The target was a gamma-glutamylcyclotransferase AIG2-like domain-containing protein from Comamonadaceae.

Target sequence: MTDATHSLFTYGTLQRADIQQHLFGRRLQGQPDVLEGYALAHVDIADEACAITGQTCYPILRYLGPQAQPIAGVVYTLSEAELLRADAYEGPAYRRVYLPLQSGRKAWVYVDTQDAAA

Starting minibinder: PSVAEEYRMLMDQLNAKSIIVHHPLMSTLRYKLGELRRRGEVRPEGIARLERDVMRIVRERLAASDLSEEEKRIVERIFELLFELIKALVRARQ

This is the structural model for those sequences.
Amino acid sequence: MTDATHSLFTYGTLQRADIQQHLFGRRLQGQPDVLEGYALAHVDIADEACAITGQTCYPILRYLGPQAQPIAGVVYTLSEAELLRADAYEGPAYRRVYLPLQSGRKAWVYVDTQDAAA
Amino acid sequence: PSVAEEYRMLMDQLNAKSIIVHHPLMSTLRYKLGELRRRGEVRPEGIARLERDVMRIVRERLAASDLSEEEKRIVERIFELLFELIKALVRARQ
């Protein structure tokens, strides 16, 4: 029996090799792709506080529609166990939604849990 | 150094060590702050409760981690500084 595999579109720190090694015990092979319809958001007072420091706040996506600029990212194939570890890393501010990408592939994408449109 | 300068310096130290425990903790803070906002409680009393709750979670997660005591202090201090900034922003909106 093979484990189920999942495609995950990434646009943040999950692309980093050191993060992948920590979370998954391996470097992942990925394929570039593009997400349409979503935009990066920095709307929370915590994001404002972070911005004062000059540090990049963690990116989060909210649905915007056809006016959104395309977001380049990388699609990785993960086992179910690896996907659950990614969930734990992203935490409760993010939820996964299964979305079509520009290539025609579908993949899980972490978006703002509080974004009703997704 | 200012609160913002100290925060930045400590974040640079975590990044240099590839420490990631703060990412899900930041996610937790962001989520709980969203809950507070939806209840209309983003004001000094609400932030004080949020700070106590989040700092408890931070300390529990650090206690379960394999980080050194120095690394744990850095992560904890980052959240203390972030809450100082959040409280300042809330007061400015009064």

All structures and binding effects described here were predicted by computation, not measured in experiments.

## Step 1: L82Q

L82Q, in the binder's fourth helix, left predicted binding about the same. Leucine had rested against target A49, whereas the more polar glutamine only grazed A46, A49 and C50. The leucine contact apparently mattered little, and the starting design remained the baseline.

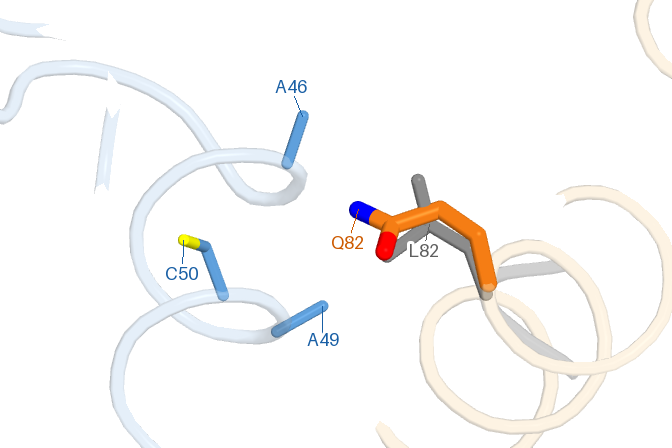
L82Q is shown beside target A46, A49 and C50, with the old side chain in gray, the new one in orange and target residues in blue. Here and below, any dashes link polar atoms that lie close in one sampled model; the text goes by what most predictions agree on, which may be fewer bonds.

## Step 2: H23K and L82Q

Combining H23K in helix 2 with L82Q was predicted to strengthen binding. Histidine had lain against target Y58 and Y89 and hydrogen-bonded to E90. Lysine kept both tyrosine contacts while forming a salt bridge with E90 and a hydrogen bond to its backbone. Its long carbon chain and charged tip suit an aromatic surface next to an acid. Since L82Q alone had made little difference, lysine probably supplied the gain. Both substitutions entered the baseline.

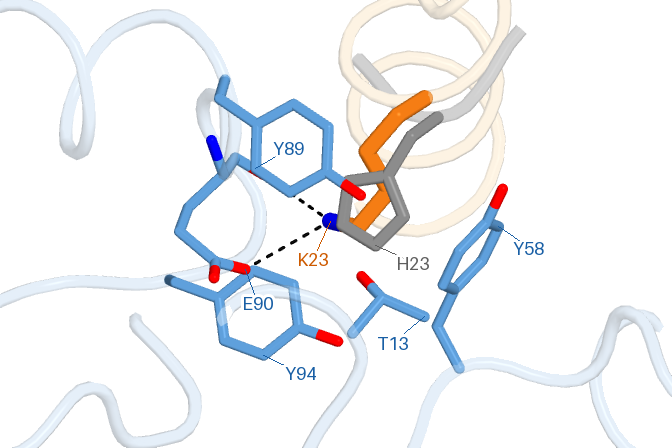
H23K is shown with target Y58, Y89 and E90.

## Step 3: S27K

S27K, one turn along helix 2, came out far behind in the prediction. Serine had fitted against target G91 and hydrogen-bonded to the backbone of E90 and A93. The lysine variant could not be placed reliably, so its contacts were unknown. So close an approach to the target backbone plausibly left no room for a long side chain. Serine was kept.

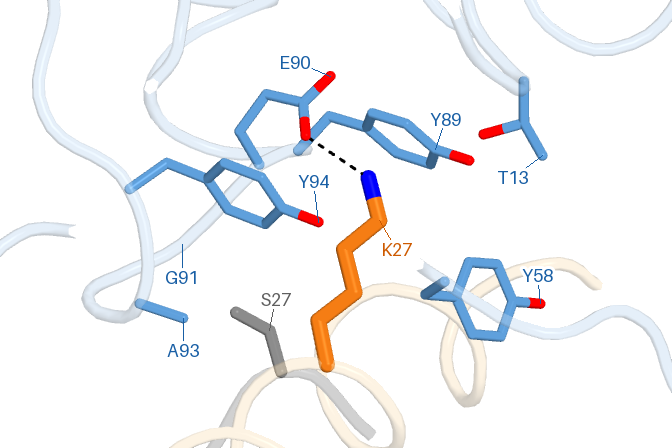
S27K is shown with target E90, G91 and A93.

## Step 4: R30S

R30S was computed to be strongly unfavorable. From helix 2, arginine had formed a salt bridge with target D47, hydrogen-bonded to Y94 and the Y58 backbone, and lain against I60 and A93. Serine merely brushed V43, D44 and A93. It seemed to lack both the reach and the charge for this site, and the baseline stood.

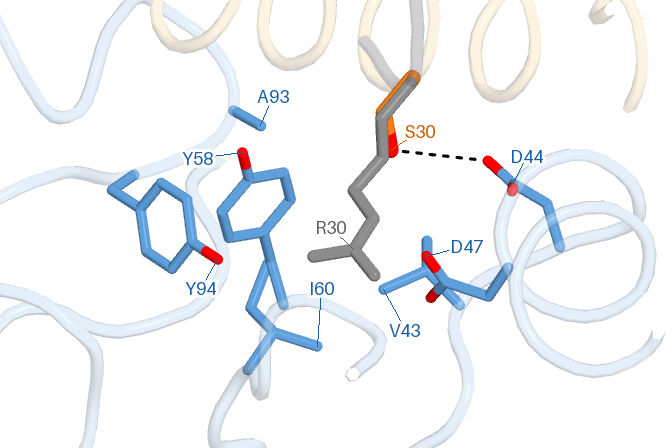
R30S is shown with target D47, Y58, I60, A93 and Y94.

## Step 5: L85F

The prediction put L85F, in helix 4, behind the baseline. Leucine had contacted target A49, and phenylalanine extended that contact to I52 and T53, while binder A4 lost touch with I52. The ring may have crowded the neighboring helix, although the contacts did not clearly explain the setback. Leucine stayed.

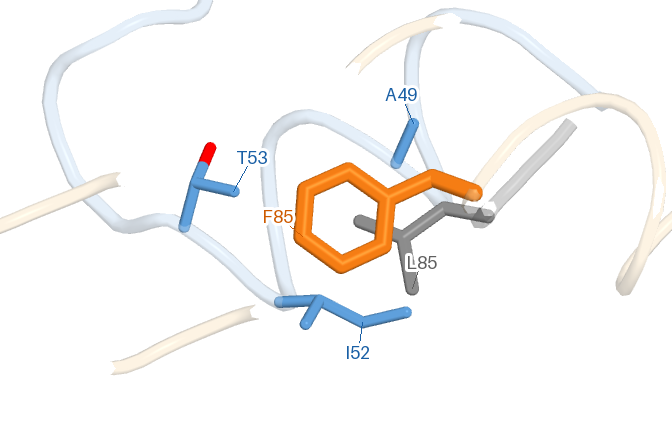
L85F is shown with target A49, I52 and T53.

## Step 6: Y31H

Y31H in helix 2 was predicted to weaken binding. Tyrosine had spanned target P92, A93, T113 and Q114, with its backbone hydrogen-bonded to Q114. Histidine retained P92 and A93 and bonded to the P92 backbone, but no longer reached the other two. The new bond apparently did not make up for the smaller ring's reduced coverage, and tyrosine was retained.

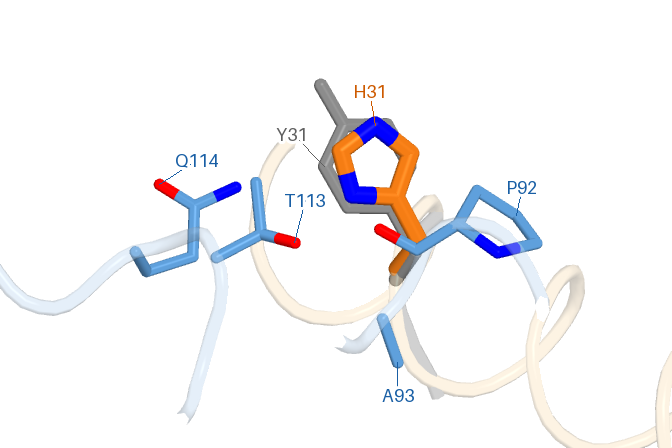
Y31H is shown with target P92, A93, T113 and Q114.

## Step 7: G34F and L89K

Together, G34F in helix 2 and L89K in helix 4 fell far behind in the prediction. Glycine had only skimmed target D44 and Q114; phenylalanine pressed against Q114, and binder Y31 lost its hydrogen bond to that residue. Leucine had covered target I45, E48, A49 and I52. Lysine gained a salt bridge with E48 but gave up A49 and I52. Crowding by the ring, lost hydrophobic contact or both could have been responsible. Neither substitution was kept.

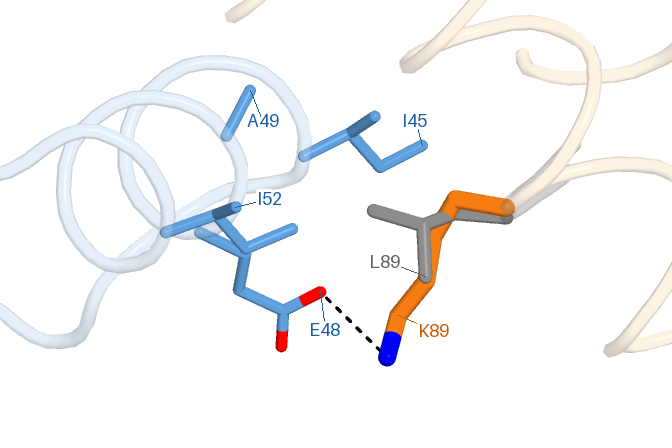
L89K is shown with target I45, E48, A49 and I52.

## Step 8: I20T and I86V

Pairing I20T in helix 2 with I86V in helix 4 made little difference to predicted binding. Isoleucine at position 20 had touched target I19, H22, L23 and Y89. Threonine kept H22 and Y89 and hydrogen-bonded to H22, perhaps offsetting the lost nonpolar contact. At position 86, valine gave up target A46 and only grazed I45 and A49. The smaller pair was tolerated but not adopted.

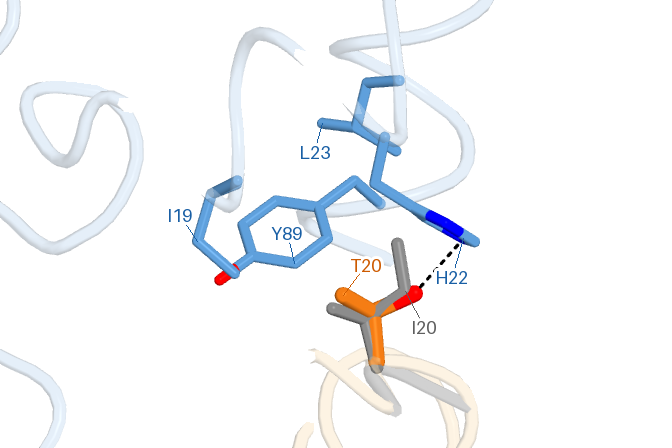
I20T is shown with target I19, H22, L23 and Y89.

## Step 9: N15D

N15D, in the loop before helix 2, came out level with the baseline in the prediction. Asparagine had made glancing contact with target R16 and D18, and aspartate formed a salt bridge with R16. Elsewhere, binder R30 lost its hydrogen bond to target Y94. Salt bridges exposed to water often add little, which may have applied here. The baseline was unchanged.

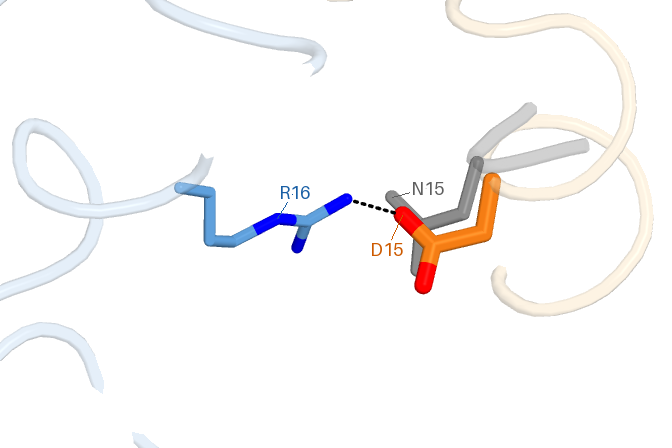
N15D is shown with target R16.

## Step 10: L89P

L89P was computed to be unfavorable. Proline held none of leucine's contacts with target I45, E48, A49 and I52, and binder L33 also lost contact with target D44 and A46. Proline lacks the backbone hydrogen that helices rely on, so distortion of helix 4 may have compounded the loss of hydrophobic surface. Leucine remained.

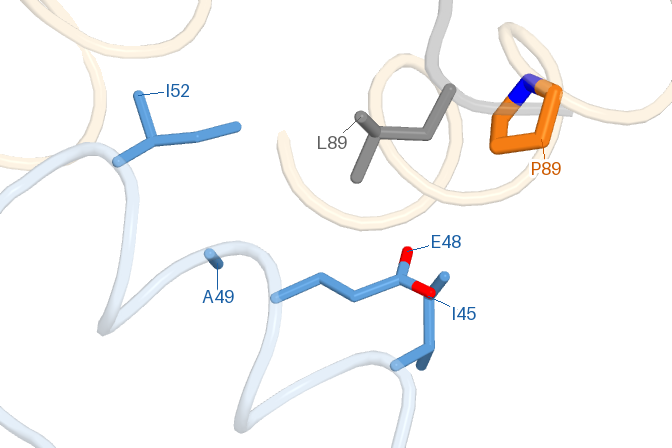
L89P is shown with target I45, E48, A49 and I52.

## Step 11: R30K

With R30K, binding was predicted to weaken. Lysine preserved the salt bridge with target D47 and the bond to the Y58 backbone, but lost I60, A93 and Y94. The setback was smaller than with serine, suggesting that positive charge did part of the job and arginine's broad, flat head group did the rest. Arginine was kept.

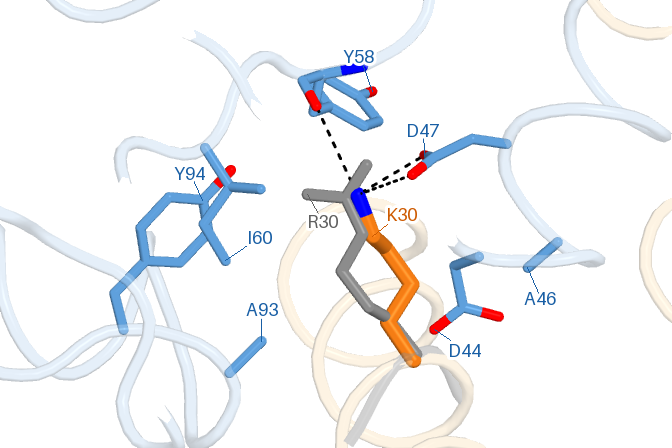
R30K is shown with target D47, Y58, I60, A93 and Y94.

## Step 12: P1M and K23H

P1M combined with the reversion K23H came out behind in the prediction. Neither residue at the binder's N-terminus made lasting contact with the target. Histidine at position 23 still lay against target Y58 and Y89 but lacked lysine's salt bridge and backbone bond to E90. Read alongside step 2, this pointed to the reversion as the likelier cause. Both substitutions were dropped.

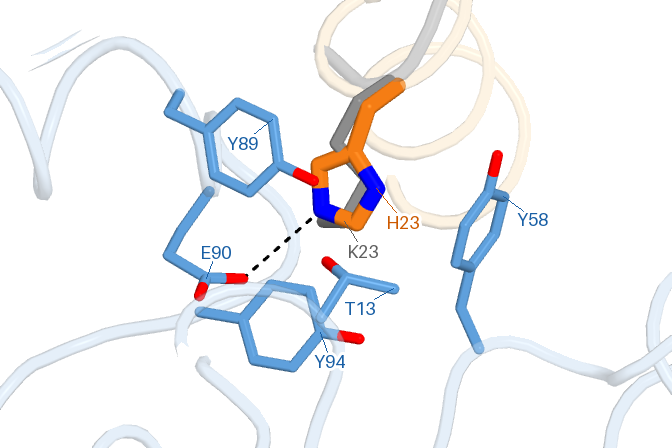
K23H is shown with target Y58, Y89 and E90.

## Step 13: M26F

M26F in helix 2 was computed to be favorable. Methionine had touched target Y58, and phenylalanine reached both Y58 and A46. A rigid aromatic ring probably filled the space between them better than a flexible chain. Elsewhere, binder Y7 gained contact with target C50 and binder A16 with target D18 and H22, although binder K23 lost its bond to the E90 backbone. M26F joined the baseline.

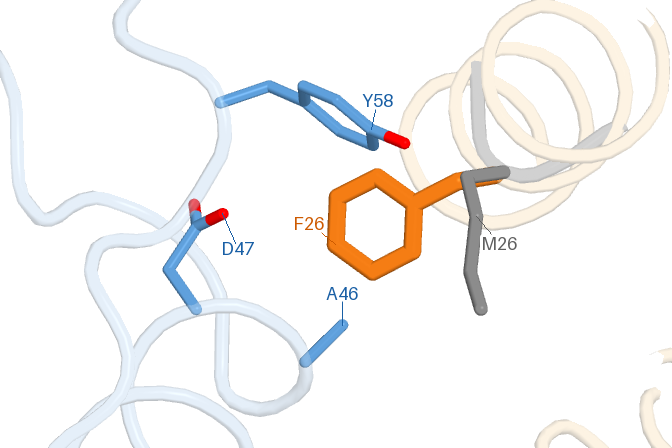
M26F is shown with target A46, D47 and Y58.

## Step 14: Y7F and Y31A

Y7F in helix 1, together with Y31A, was predicted to weaken binding sharply. Removing the hydroxyl at position 7 shifted its contacts from target C50 and T53 to T53, Q55 and T56. Alanine at position 31 touched P92 and A93 but lost T113 and Q114. That echoed Y31H, though a contribution from Y7F could not be excluded. Both tyrosines stayed.

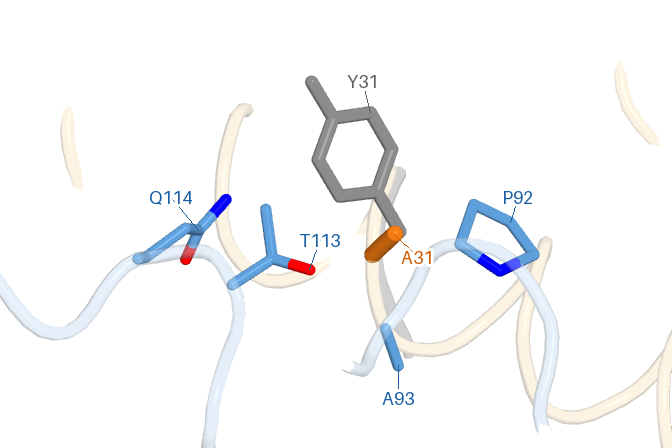
Y31A is shown with target P92, A93, T113 and Q114.

## Step 15: R30E and I86L

The prediction placed R30E with I86L far behind the baseline. Glutamate lost arginine's network, scarcely touching target A93, and put a negative charge where the partner had been the acidic D47. Leucine at position 86 kept target I45 but lost A46. The earlier results at position 30 made glutamate the main suspect, although this pair did not isolate it. Neither was carried forward.

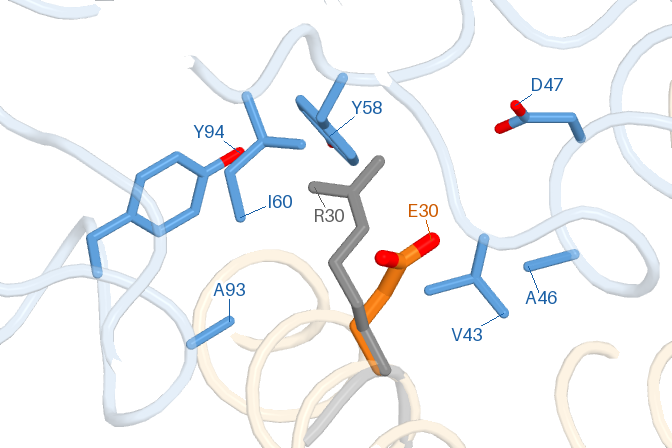
R30E is shown with target D47, Y58, I60, A93 and Y94.

## Step 16: E35N

Predicted binding hardly moved with E35N in helix 2. Glutamate had only brushed target Q114, whereas asparagine hydrogen-bonded to it. Near the start of that helix, binder S18 gained contact with target D18 as binder A16 lost it. The new bond may simply have replaced bonds to water, and the baseline stood.

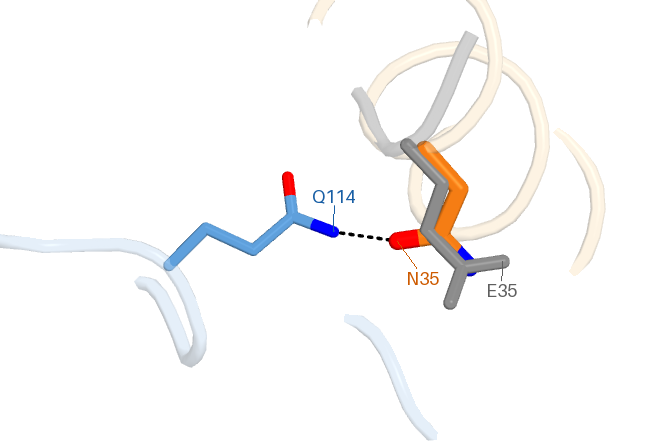
E35N is shown with target Q114.

## Step 17: R30I

R30I proved strongly unfavorable in the computation. Isoleucine rested against target A93 but lost I60 and could make none of arginine's polar interactions with D47, Y58 and Y94. Hydrophobic bulk appeared to be no replacement for a long, positively charged side chain, so arginine remained.

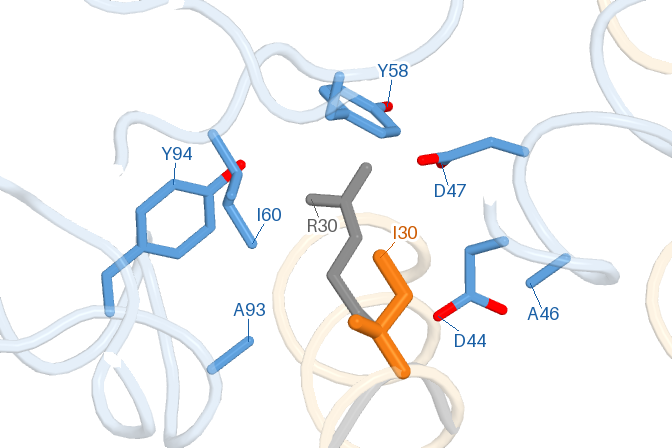
R30I is shown with target D47, Y58, I60, A93 and Y94.

## Step 18: D12E

D12E in helix 1 had no clear effect on predicted binding. Aspartate had hydrogen-bonded to target Q55, while the longer glutamate made only passing contact. The same bond had vanished in step 1 without evident cost, suggesting that it contributed little. The baseline kept aspartate.

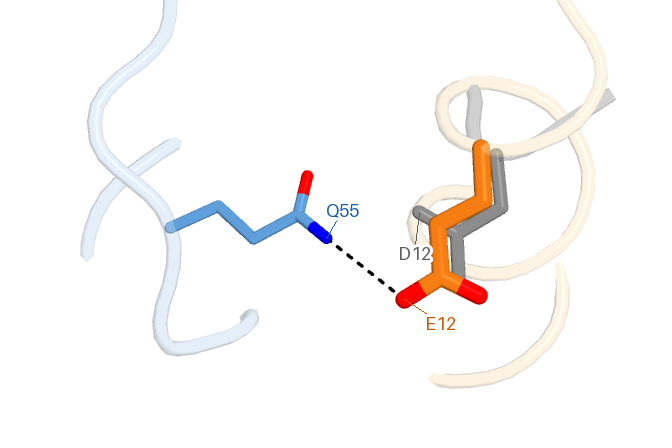
D12E is shown with target Q55.

## Step 19: R8H and L29R

R8H in helix 1 and L29R in helix 2 together finished about even with the baseline in the prediction. Arginine at position 8 had lain against target Q55 and bonded to it through the binder backbone; histidine also hydrogen-bonded to Q55. At position 29, arginine loosened leucine's contact with target A46, and binder F26 lost A46 too. These contacts seemed dispensable, unless the two substitutions offset each other. Neither was adopted.

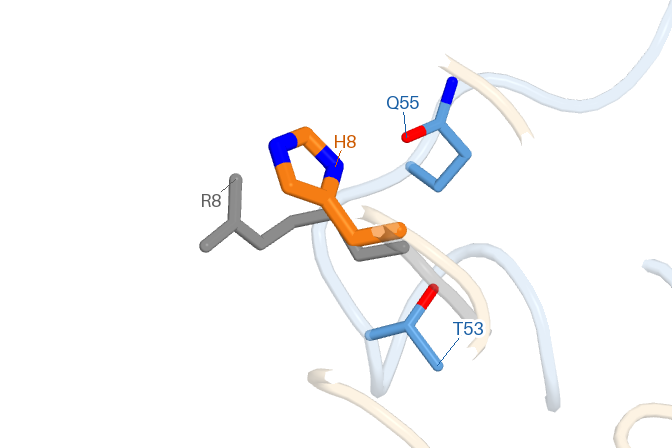
R8H is shown with target T53 and Q55.

## The resulting design

The best design was the baseline from step 13, carrying H23K, M26F and L82Q. It came out far ahead of the starting design in the prediction, with a confidently modelled interface.

Final sequence: PSVAEEYRMLMDQLNAKSIIVHKPLFSTLRYKLGELRRRGEVRPEGIARLERDVMRIVRERLAASDLSEEEKRIVERIFELQFELIKALVRARQ

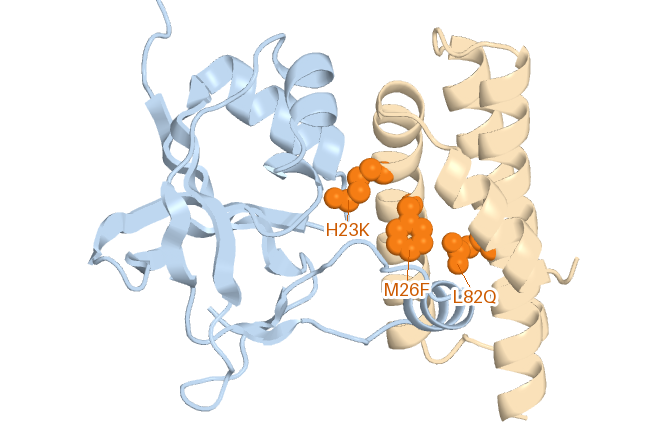
The final complex is shown with the target in pale blue, the binder in pale orange and the side chains that differ from the start as orange spheres.

## What the predictions favored

The predictions centered on one face of binder helix 2. They favored lysine at position 23, lying along target Y58 and Y89 and pairing with E90, and phenylalanine at 26 against target Y58 and A46. Position 27 favored the small serine, bonded to the target backbone, over lysine. At 30, arginine came out ahead of every alternative tried, linking target D47, Y58, I60, A93 and Y94. At 31, tyrosine's large ring reached from target P92 to T113 and Q114.

On helix 4, the predictions favored keeping leucine at 85 and 89, against the target helix that carries I45, A49 and I52. Changes at 12, 15, 35 and 82 were tolerated, as were the pairs at 20 and 86 and at 8 and 29, but new polar bonds at these positions brought no clear predicted gain. The choices to avoid were a long side chain at 27, a short, uncharged or acidic residue at 30, a smaller side chain at 31, an aromatic ring at 85, proline at 89, and the combination of G34F with L89K.